The target is a bacterial Activator of Hsp90 ATPase homologue 1/2-like C-terminal domain-containing protein.

Target sequence: MTTPTEDPIALVGAIERRVVPTEVSGQPARVVTARRTYRGAAVDDVWDALTNPERLPRWFLPISGELAVGGRYQLEGNAGGEVRSCDPPREFQVTWEAMGAISWLAVELCEVADGTQVELRHTQHSDHDFWRQYGPGATGVGWDLSLIGLGLHLAGAAQLDPAEFEAWSISEAGKVFVTGSAEGWAEADIAGGADEDAARAAGRNTGAFYRGESGESH

Starting minibinder sequence: MEKDEKVPLPMKRFFLMQEVFEAGSITSDKEKTRRIGEILQEYAEKAKTGGYNELMKEFRESLREVMQ

The predicted pose of the binder on its target:
């Protein structure tokens, strides 16, 4: 059982973020992309951590269902969907479905000089008031936290302790990470064409939400 | 893992945001409002087991800002 021991600023910087406008079935959408390189991790081990139902519960969520192309998966207490493609150890694509709504998740692995790069792409509809209020960081901070959990697992944590991870997330270090993560998503949004003042305000709202400070004055 | 599911609070915040963003994309105002109500009810039930009360307070405040 472990929690992050690295400098939270360095952890924020280890994740590259991009937000790209697109359309799905003629409706505005955004591709939220998070990319991290896991140094010293072999591509087959990273692939196993992302796809093995015996490993996912150790760092993310229990998963059930038919984990094959055309089958349906279900994450416990969260999204489920269809497995659209699976090209081991390089890429998988799934739908991401909750409460009658749908988004799309792709994960791609690439071997690099000293490890494995993971790129997570989440495509979601973006023409709504919640996007204006919170921006890409609303889900992007959560993806960043998931990539932190993956890193802890790959570095030797056999099983993440939810209570310890939660305690870290509200610690000084965890709040620095959350703040930097939300700011990073605002920067990516701006680079993708969003209005700077609106994107930064949305980033502050998202940071406050993940720090447990939503609804406080100021 | 005692009283709560084996999901740490920051990940619960993530899951709430996923559901809210999915509901926000619903084009019918009536259906959107109904789905948001279902999310509120789901998380109110989770709040009875502890750990969610502050999240629900924060979420309700955020809804007032967004839906107004």

All structures and effects on binding described here come from computation, and none has been measured by experiment.

## Mutant 1: position 14

Threonine in place of the binder's Phe14 seems, in the prediction, to diminish affinity greatly. From the first helix, the phenyl ring lies against the target's Thr139, Gly142, Trp143 and Tyr210. Threonine adds a hydrogen bond to Tyr210 but no longer reaches Thr139 or Trp143, and that bond is probably poor compensation for the lost nonpolar surface. The starting design remains the incumbent, the best design so far.

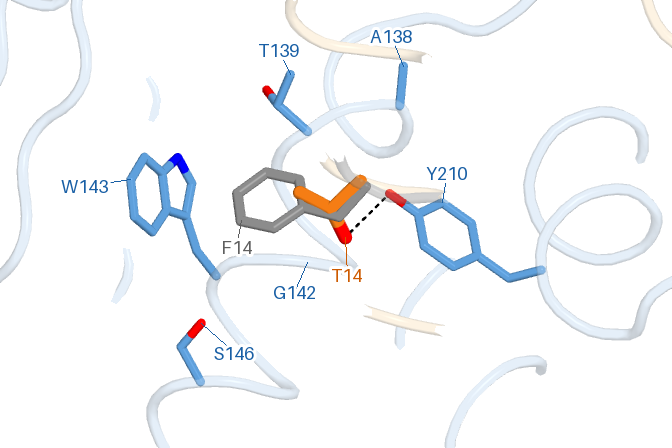
Threonine (orange) in place of Phe14 (gray), with target residues including Thr139, Gly142, Trp143 and Tyr210 in blue. Dashes in these pictures mark polar contacts in a single prediction; the text follows the consensus of the predictions, so the two can differ.

## Mutant 2: positions 10 and 21

With lysine in place of Pro10 and leucine in place of Phe21, predicted binding trails that of the incumbent. Lys10 gives up proline's contact with the target's Ser169, while gaining Leu145 and a backbone hydrogen bond to Glu166. Leu21 stays among the target's His128, Phe130, Trp131 and Ala138 but loses Tyr134. Removing either the rigid proline or the aromatic ring could be responsible, and neither replacement is kept.

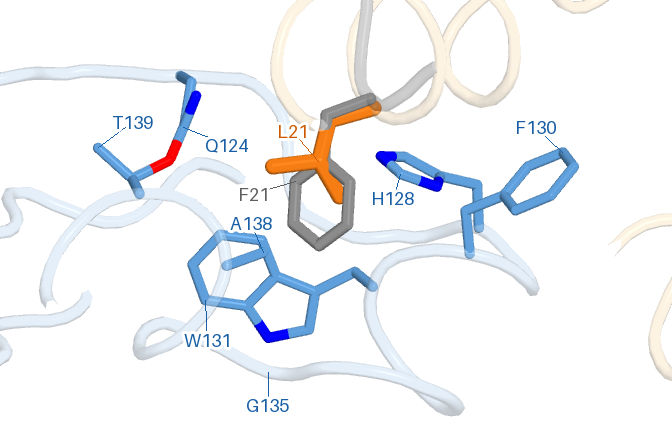
Leucine in place of Phe21, near the target's His128, Phe130, Trp131 and Ala138.

## Mutant 3: positions 9 and 17

Bearing phenylalanine in place of Leu9 and glutamine in place of Met17, the binder is predicted to bind less strongly. Phe9 adds a contact with the target's Ile170. Gln17 meets the same target residues as methionine, Tyr134, Ala138 and Phe209, but brings a polar amide into this largely nonpolar site. Stripping water from the amide may be costly, although this pair alone cannot assign the blame. Both replacements are dropped.

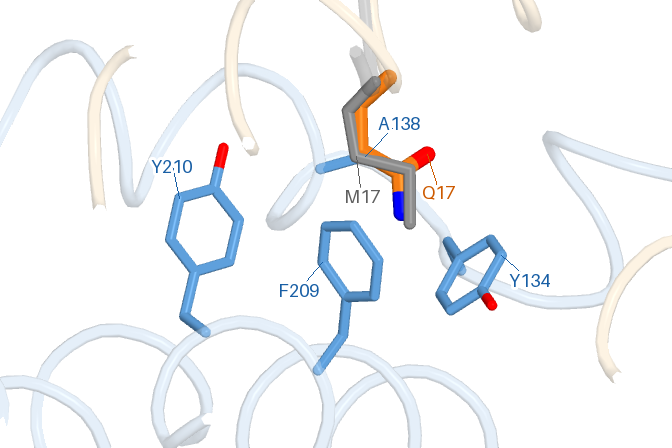
Glutamine in place of Met17, beside the target's Tyr134, Ala138 and Phe209.

## Mutant 4: position 20

The expected effect of isoleucine in place of Val20 is that binding gets neither stronger nor weaker. Both side chains rest on the target's Phe130 from the first helix, and the extra carbon finds no new partner. Either branched hydrophobic residue appears adequate, so the incumbent stands.

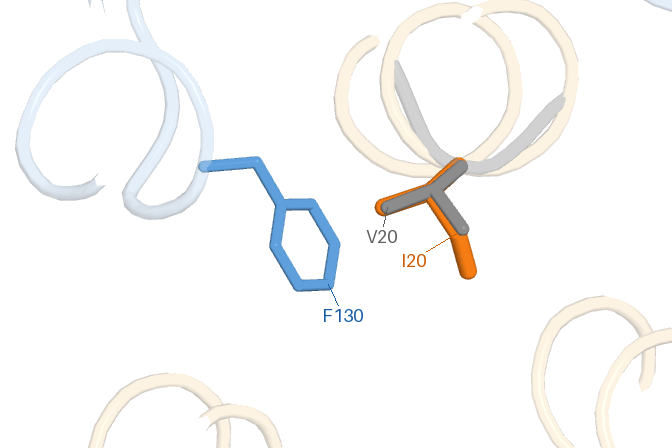
Isoleucine in place of Val20, next to the target's Phe130.

## Mutant 5: position 9

The form with only phenylalanine in place of Leu9 is predicted to grip the target about as tightly as the incumbent. At the start of the first helix, the ring keeps contact with the target's Glu166 and reaches Ile170, but the backbone hydrogen bond to Glu166 disappears. Leu9 is retained. Since Phe9 is roughly neutral alone, Gln17 becomes the likelier cause of the decline in mutant 3.

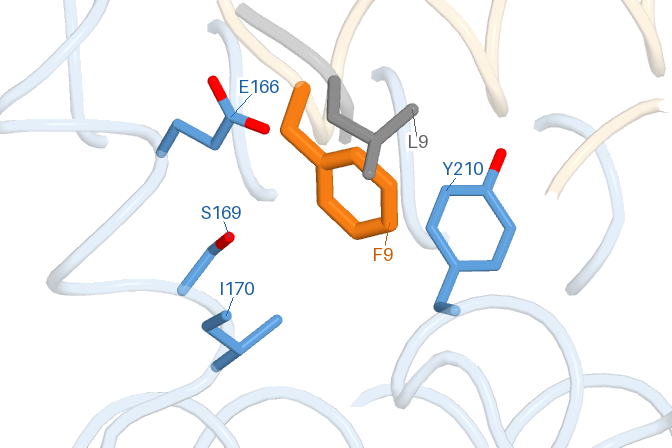
Phenylalanine in place of Leu9, near the target's Glu166, Ser169 and Ile170.

## Mutant 6: position 18

Serine in place of Gln18 seems to leave computed affinity intact. Midway along the first helix, glutamine forms a hydrogen bond to the target's Asn78 and leans on Trp96, whereas serine forms a hydrogen bond to Trp96. One polar contact apparently substitutes for another, and the incumbent is unchanged.

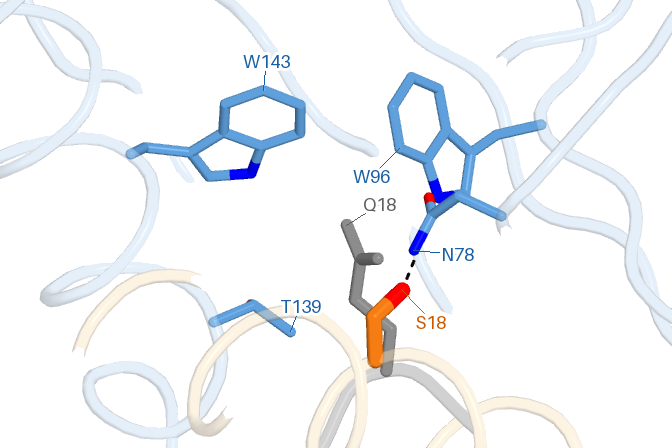
Serine in place of Gln18, with the target's Asn78, Trp96, Thr139 and Trp143.

## Mutant 7: positions 19 and 67

With glutamine in place of Glu19 and serine in place of Met67, modelled binding resembles that of the incumbent. Glu19 only grazes the target's Met99, while the uncharged glutamine settles against it. Position 67, on the third helix, makes no consistent target contact in either model. These modest changes are not carried forward.

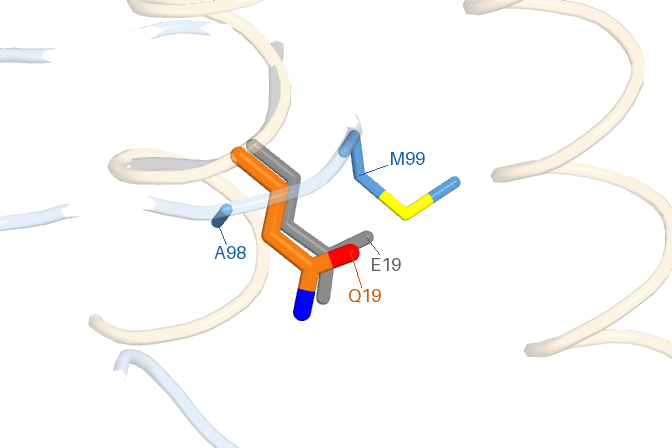
Glutamine in place of Glu19, beside the target's Ala98 and Met99.

## Mutant 8: positions 7 and 15

Bearing leucine in place of Val7 and serine in place of Phe15, the binder is predicted to bind more strongly. In the loop before the first helix, leucine rests on the target's Leu61, which valine hardly reaches. Ser15 gives up the ring's contact with Leu61 but forms a hydrogen bond to the target's Asn78. The binder's Met11 now touches Leu61 too, and its Gln18 gains a hydrogen bond to the target's Trp96.

The gain plausibly comes from giving a nonpolar and a polar target residue each a matching partner, though neither replacement can be credited alone. This mutant becomes the incumbent.

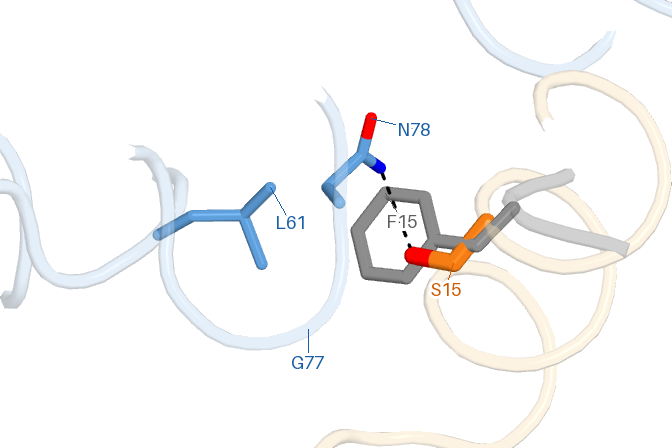
Serine in place of Phe15, near the target's Leu61, Gly77 and Asn78.

## Mutant 9: position 14

The predicted effect of tryptophan in place of Phe14 is that binding gets weaker. In the new incumbent, phenylalanine sits against the target's Phe60, Thr139, Gly142 and Trp143. Tryptophan keeps these partners and adds a hydrogen bond to the Thr139 backbone, so its contacts do not explain the decline. The larger ring may simply fit less comfortably. Phe14 stays.

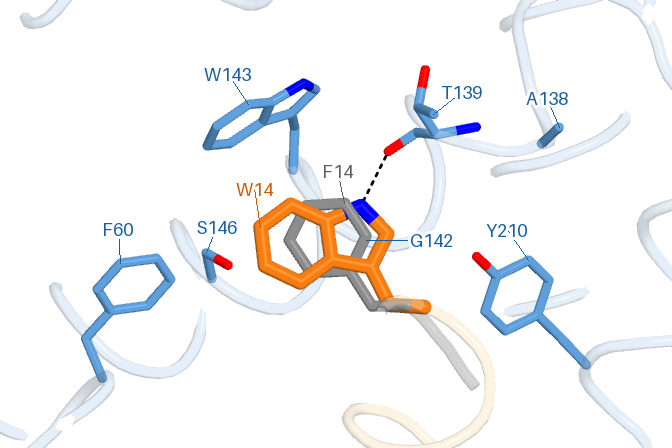
Tryptophan in place of Phe14, among the target's Phe60, Thr139, Gly142 and Trp143.

## Mutant 10: positions 14 and 22

The form with glutamine in place of Phe14 and tyrosine in place of Glu22 is expected to grip the target far less tightly. Gln14 gains hydrogen bonds to the target's Thr139 and Tyr210 but loses Phe60. Tyr22 forfeits glutamate's contact with the target's Ala98 and its hydrogen bonds to Ser103 and the Ile102 backbone. Earlier results cast suspicion on the removal of Phe14, but the tyrosine may contribute. Neither is adopted.

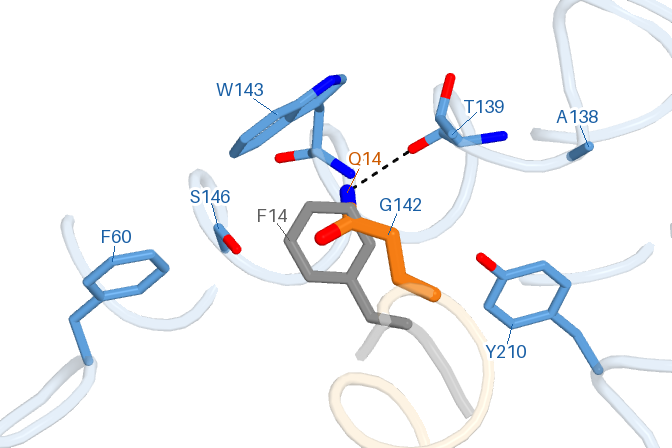
Glutamine in place of Phe14, with the target's Phe60, Thr139, Trp143 and Tyr210.

## Mutant 11: positions 21 and 66

Tyrosine in place of Phe21, together with leucine in place of Val66, seems to diminish predicted affinity. Tyr21 keeps the ring's contacts and adds hydrogen bonds to the target backbone at Phe130 and Gly135. Leu66, like valine, touches the target's Asp129, Phe130 and Gln133. Elsewhere, the binder's Gln18 and Glu19 lose contact with the target's Thr139 and Met99, respectively. Burying a hydroxyl may cost more than its bonds return, but the cause is unresolved. The incumbent stands.

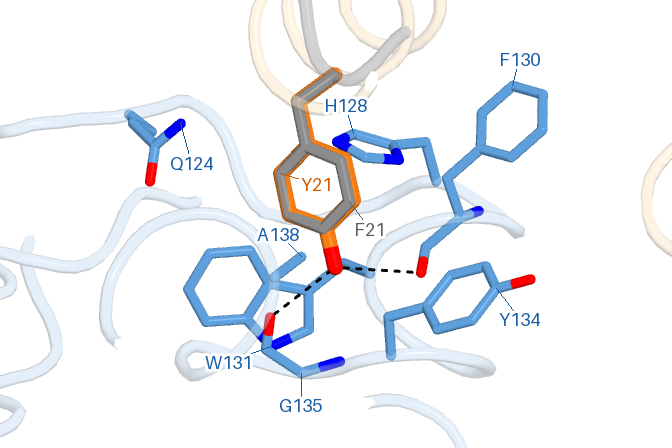
Tyrosine in place of Phe21, among the target's His128, Phe130, Trp131, Tyr134 and Gly135.

## Mutant 12: position 17

With arginine in place of Met17, computed binding falls far behind that of the incumbent. The mutant cannot be placed reliably on the target, so its contacts are unknown. Methionine lies against the target's Tyr134, Ala138 and Phe209, and a long charged side chain is probably unsuited to that site, in line with the suspicion about glutamine there. Met17 is retained.

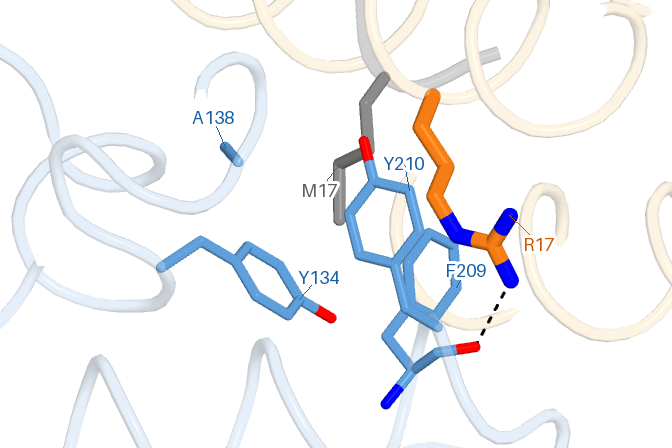
Arginine in place of Met17, shown with the target's Tyr134, Ala138, Phe209 and Tyr210.

## Mutant 13: position 66

Bearing phenylalanine in place of Val66, the binder is expected to bind less strongly. Near the end of the third helix, the ring keeps valine's contacts with the target's Asp129 and Gln133 but loses Phe130. The binder's Glu58 also parts from the target's Gly212. Added bulk may shift this helix, which would be compatible with the result for the pair containing Leu66. Val66 stays.

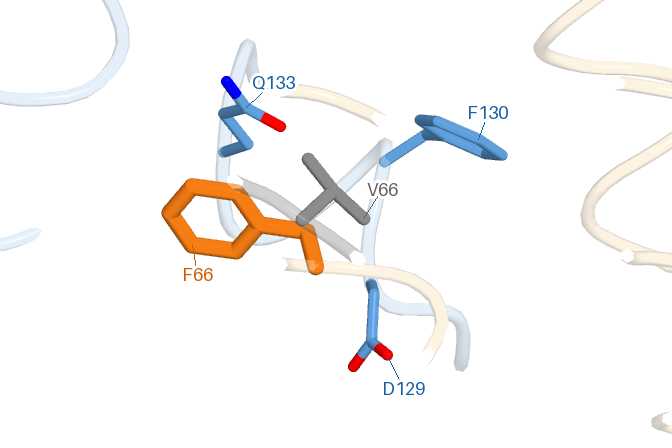
Phenylalanine in place of Val66, near the target's Asp129, Phe130 and Gln133.

## Mutant 14: position 19

The predicted effect of lysine in place of Glu19 is that binding gets stronger. Lysine keeps the incumbent's contact with the target's Met99 and adds a hydrogen bond to the target backbone at Gly77. Glutamine here brings no gain in mutant 7, so lysine's reach or positive charge probably matters more than removal of the acid. This mutant becomes the incumbent.

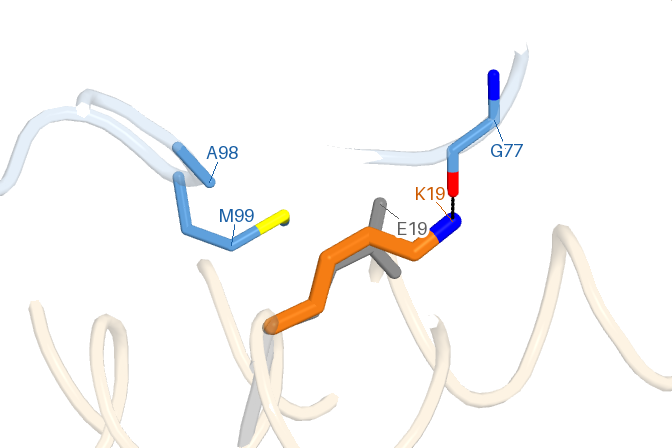
Lysine in place of Glu19, with the target's Gly77, Ala98 and Met99.

## Mutant 15: position 22

The form with leucine in place of Glu22 is predicted to grip the target far more tightly. Glutamate touches the target's Ala98 and forms hydrogen bonds to Ser103 and the Ile102 backbone. Leucine surrenders those bonds and nestles against the target's strands at Trp96, Glu97, Ala98, Ala101 and Ile102. It probably covers this surface better while avoiding the cost of burying a charge. The gain comes even though the binder's Lys19 loses its hydrogen bond to the target's Gly77 and now touches Asn78. Leu22 is kept.

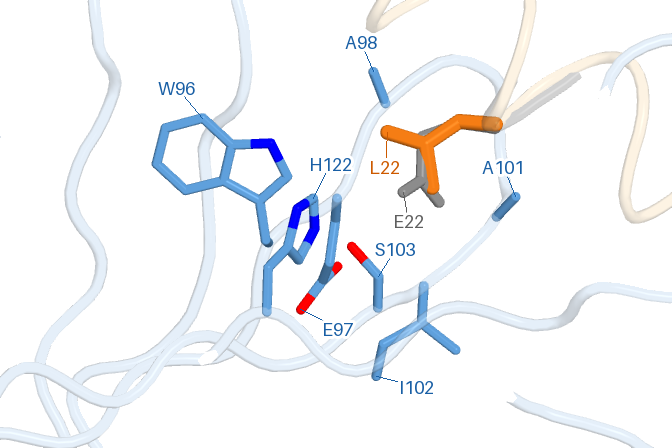
Leucine in place of Glu22, beside the target's Trp96, Glu97, Ala98, Ala101, Ile102 and Ser103.

## What the target wants

The best design overall carries Leu7, Ser15, Lys19 and Leu22, and is predicted to bind far more strongly than the start.

Final sequence: MEKDEKLPLPMKRFSLMQKVFLAGSITSDKEKTRRIGEILQEYAEKAKTGGYNELMKEFRESLREVMQ

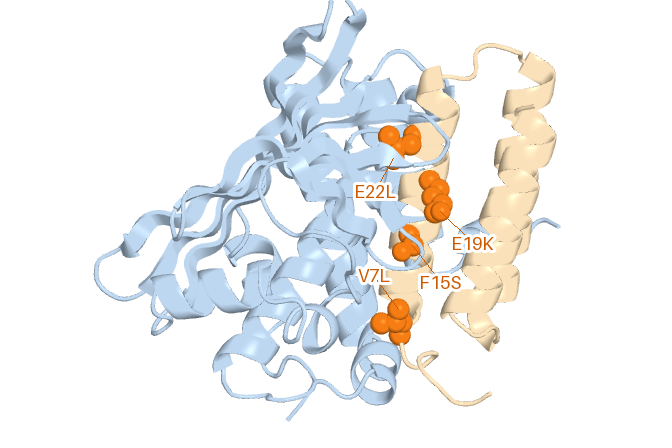
The final complex, with the target in pale blue, the binder in pale orange and the side chains that differ from the start as orange spheres.

The predictions favor a nonpolar core along the binder's first helix. Phe14 sits against the target's Phe60, Gly142 and Trp143, Met17 against Tyr134, Ala138 and Phe209, and Leu22 against the strands around Ala98. Phe21 occupies the target's aromatic cluster around Phe130, though the evidence for it comes only from paired replacements.

Around this core, the predictions favor Leu7 together with Ser15, facing the target's Leu61 and Asn78, and lysine at position 19. Binder positions 9, 18 and 20 tolerate the alternatives tried. The second and third helices meet largely different target residues in the starting and final models, so they offer less certain guidance, although the final interface is confidently modelled.

The changes to avoid are smaller polar residues or a larger ring at position 14, arginine and probably glutamine at 17, glutamate at 22, and a bulky ring at 66. In the core, the predictions favor a well-fitted nonpolar side chain over an extra hydrogen bond.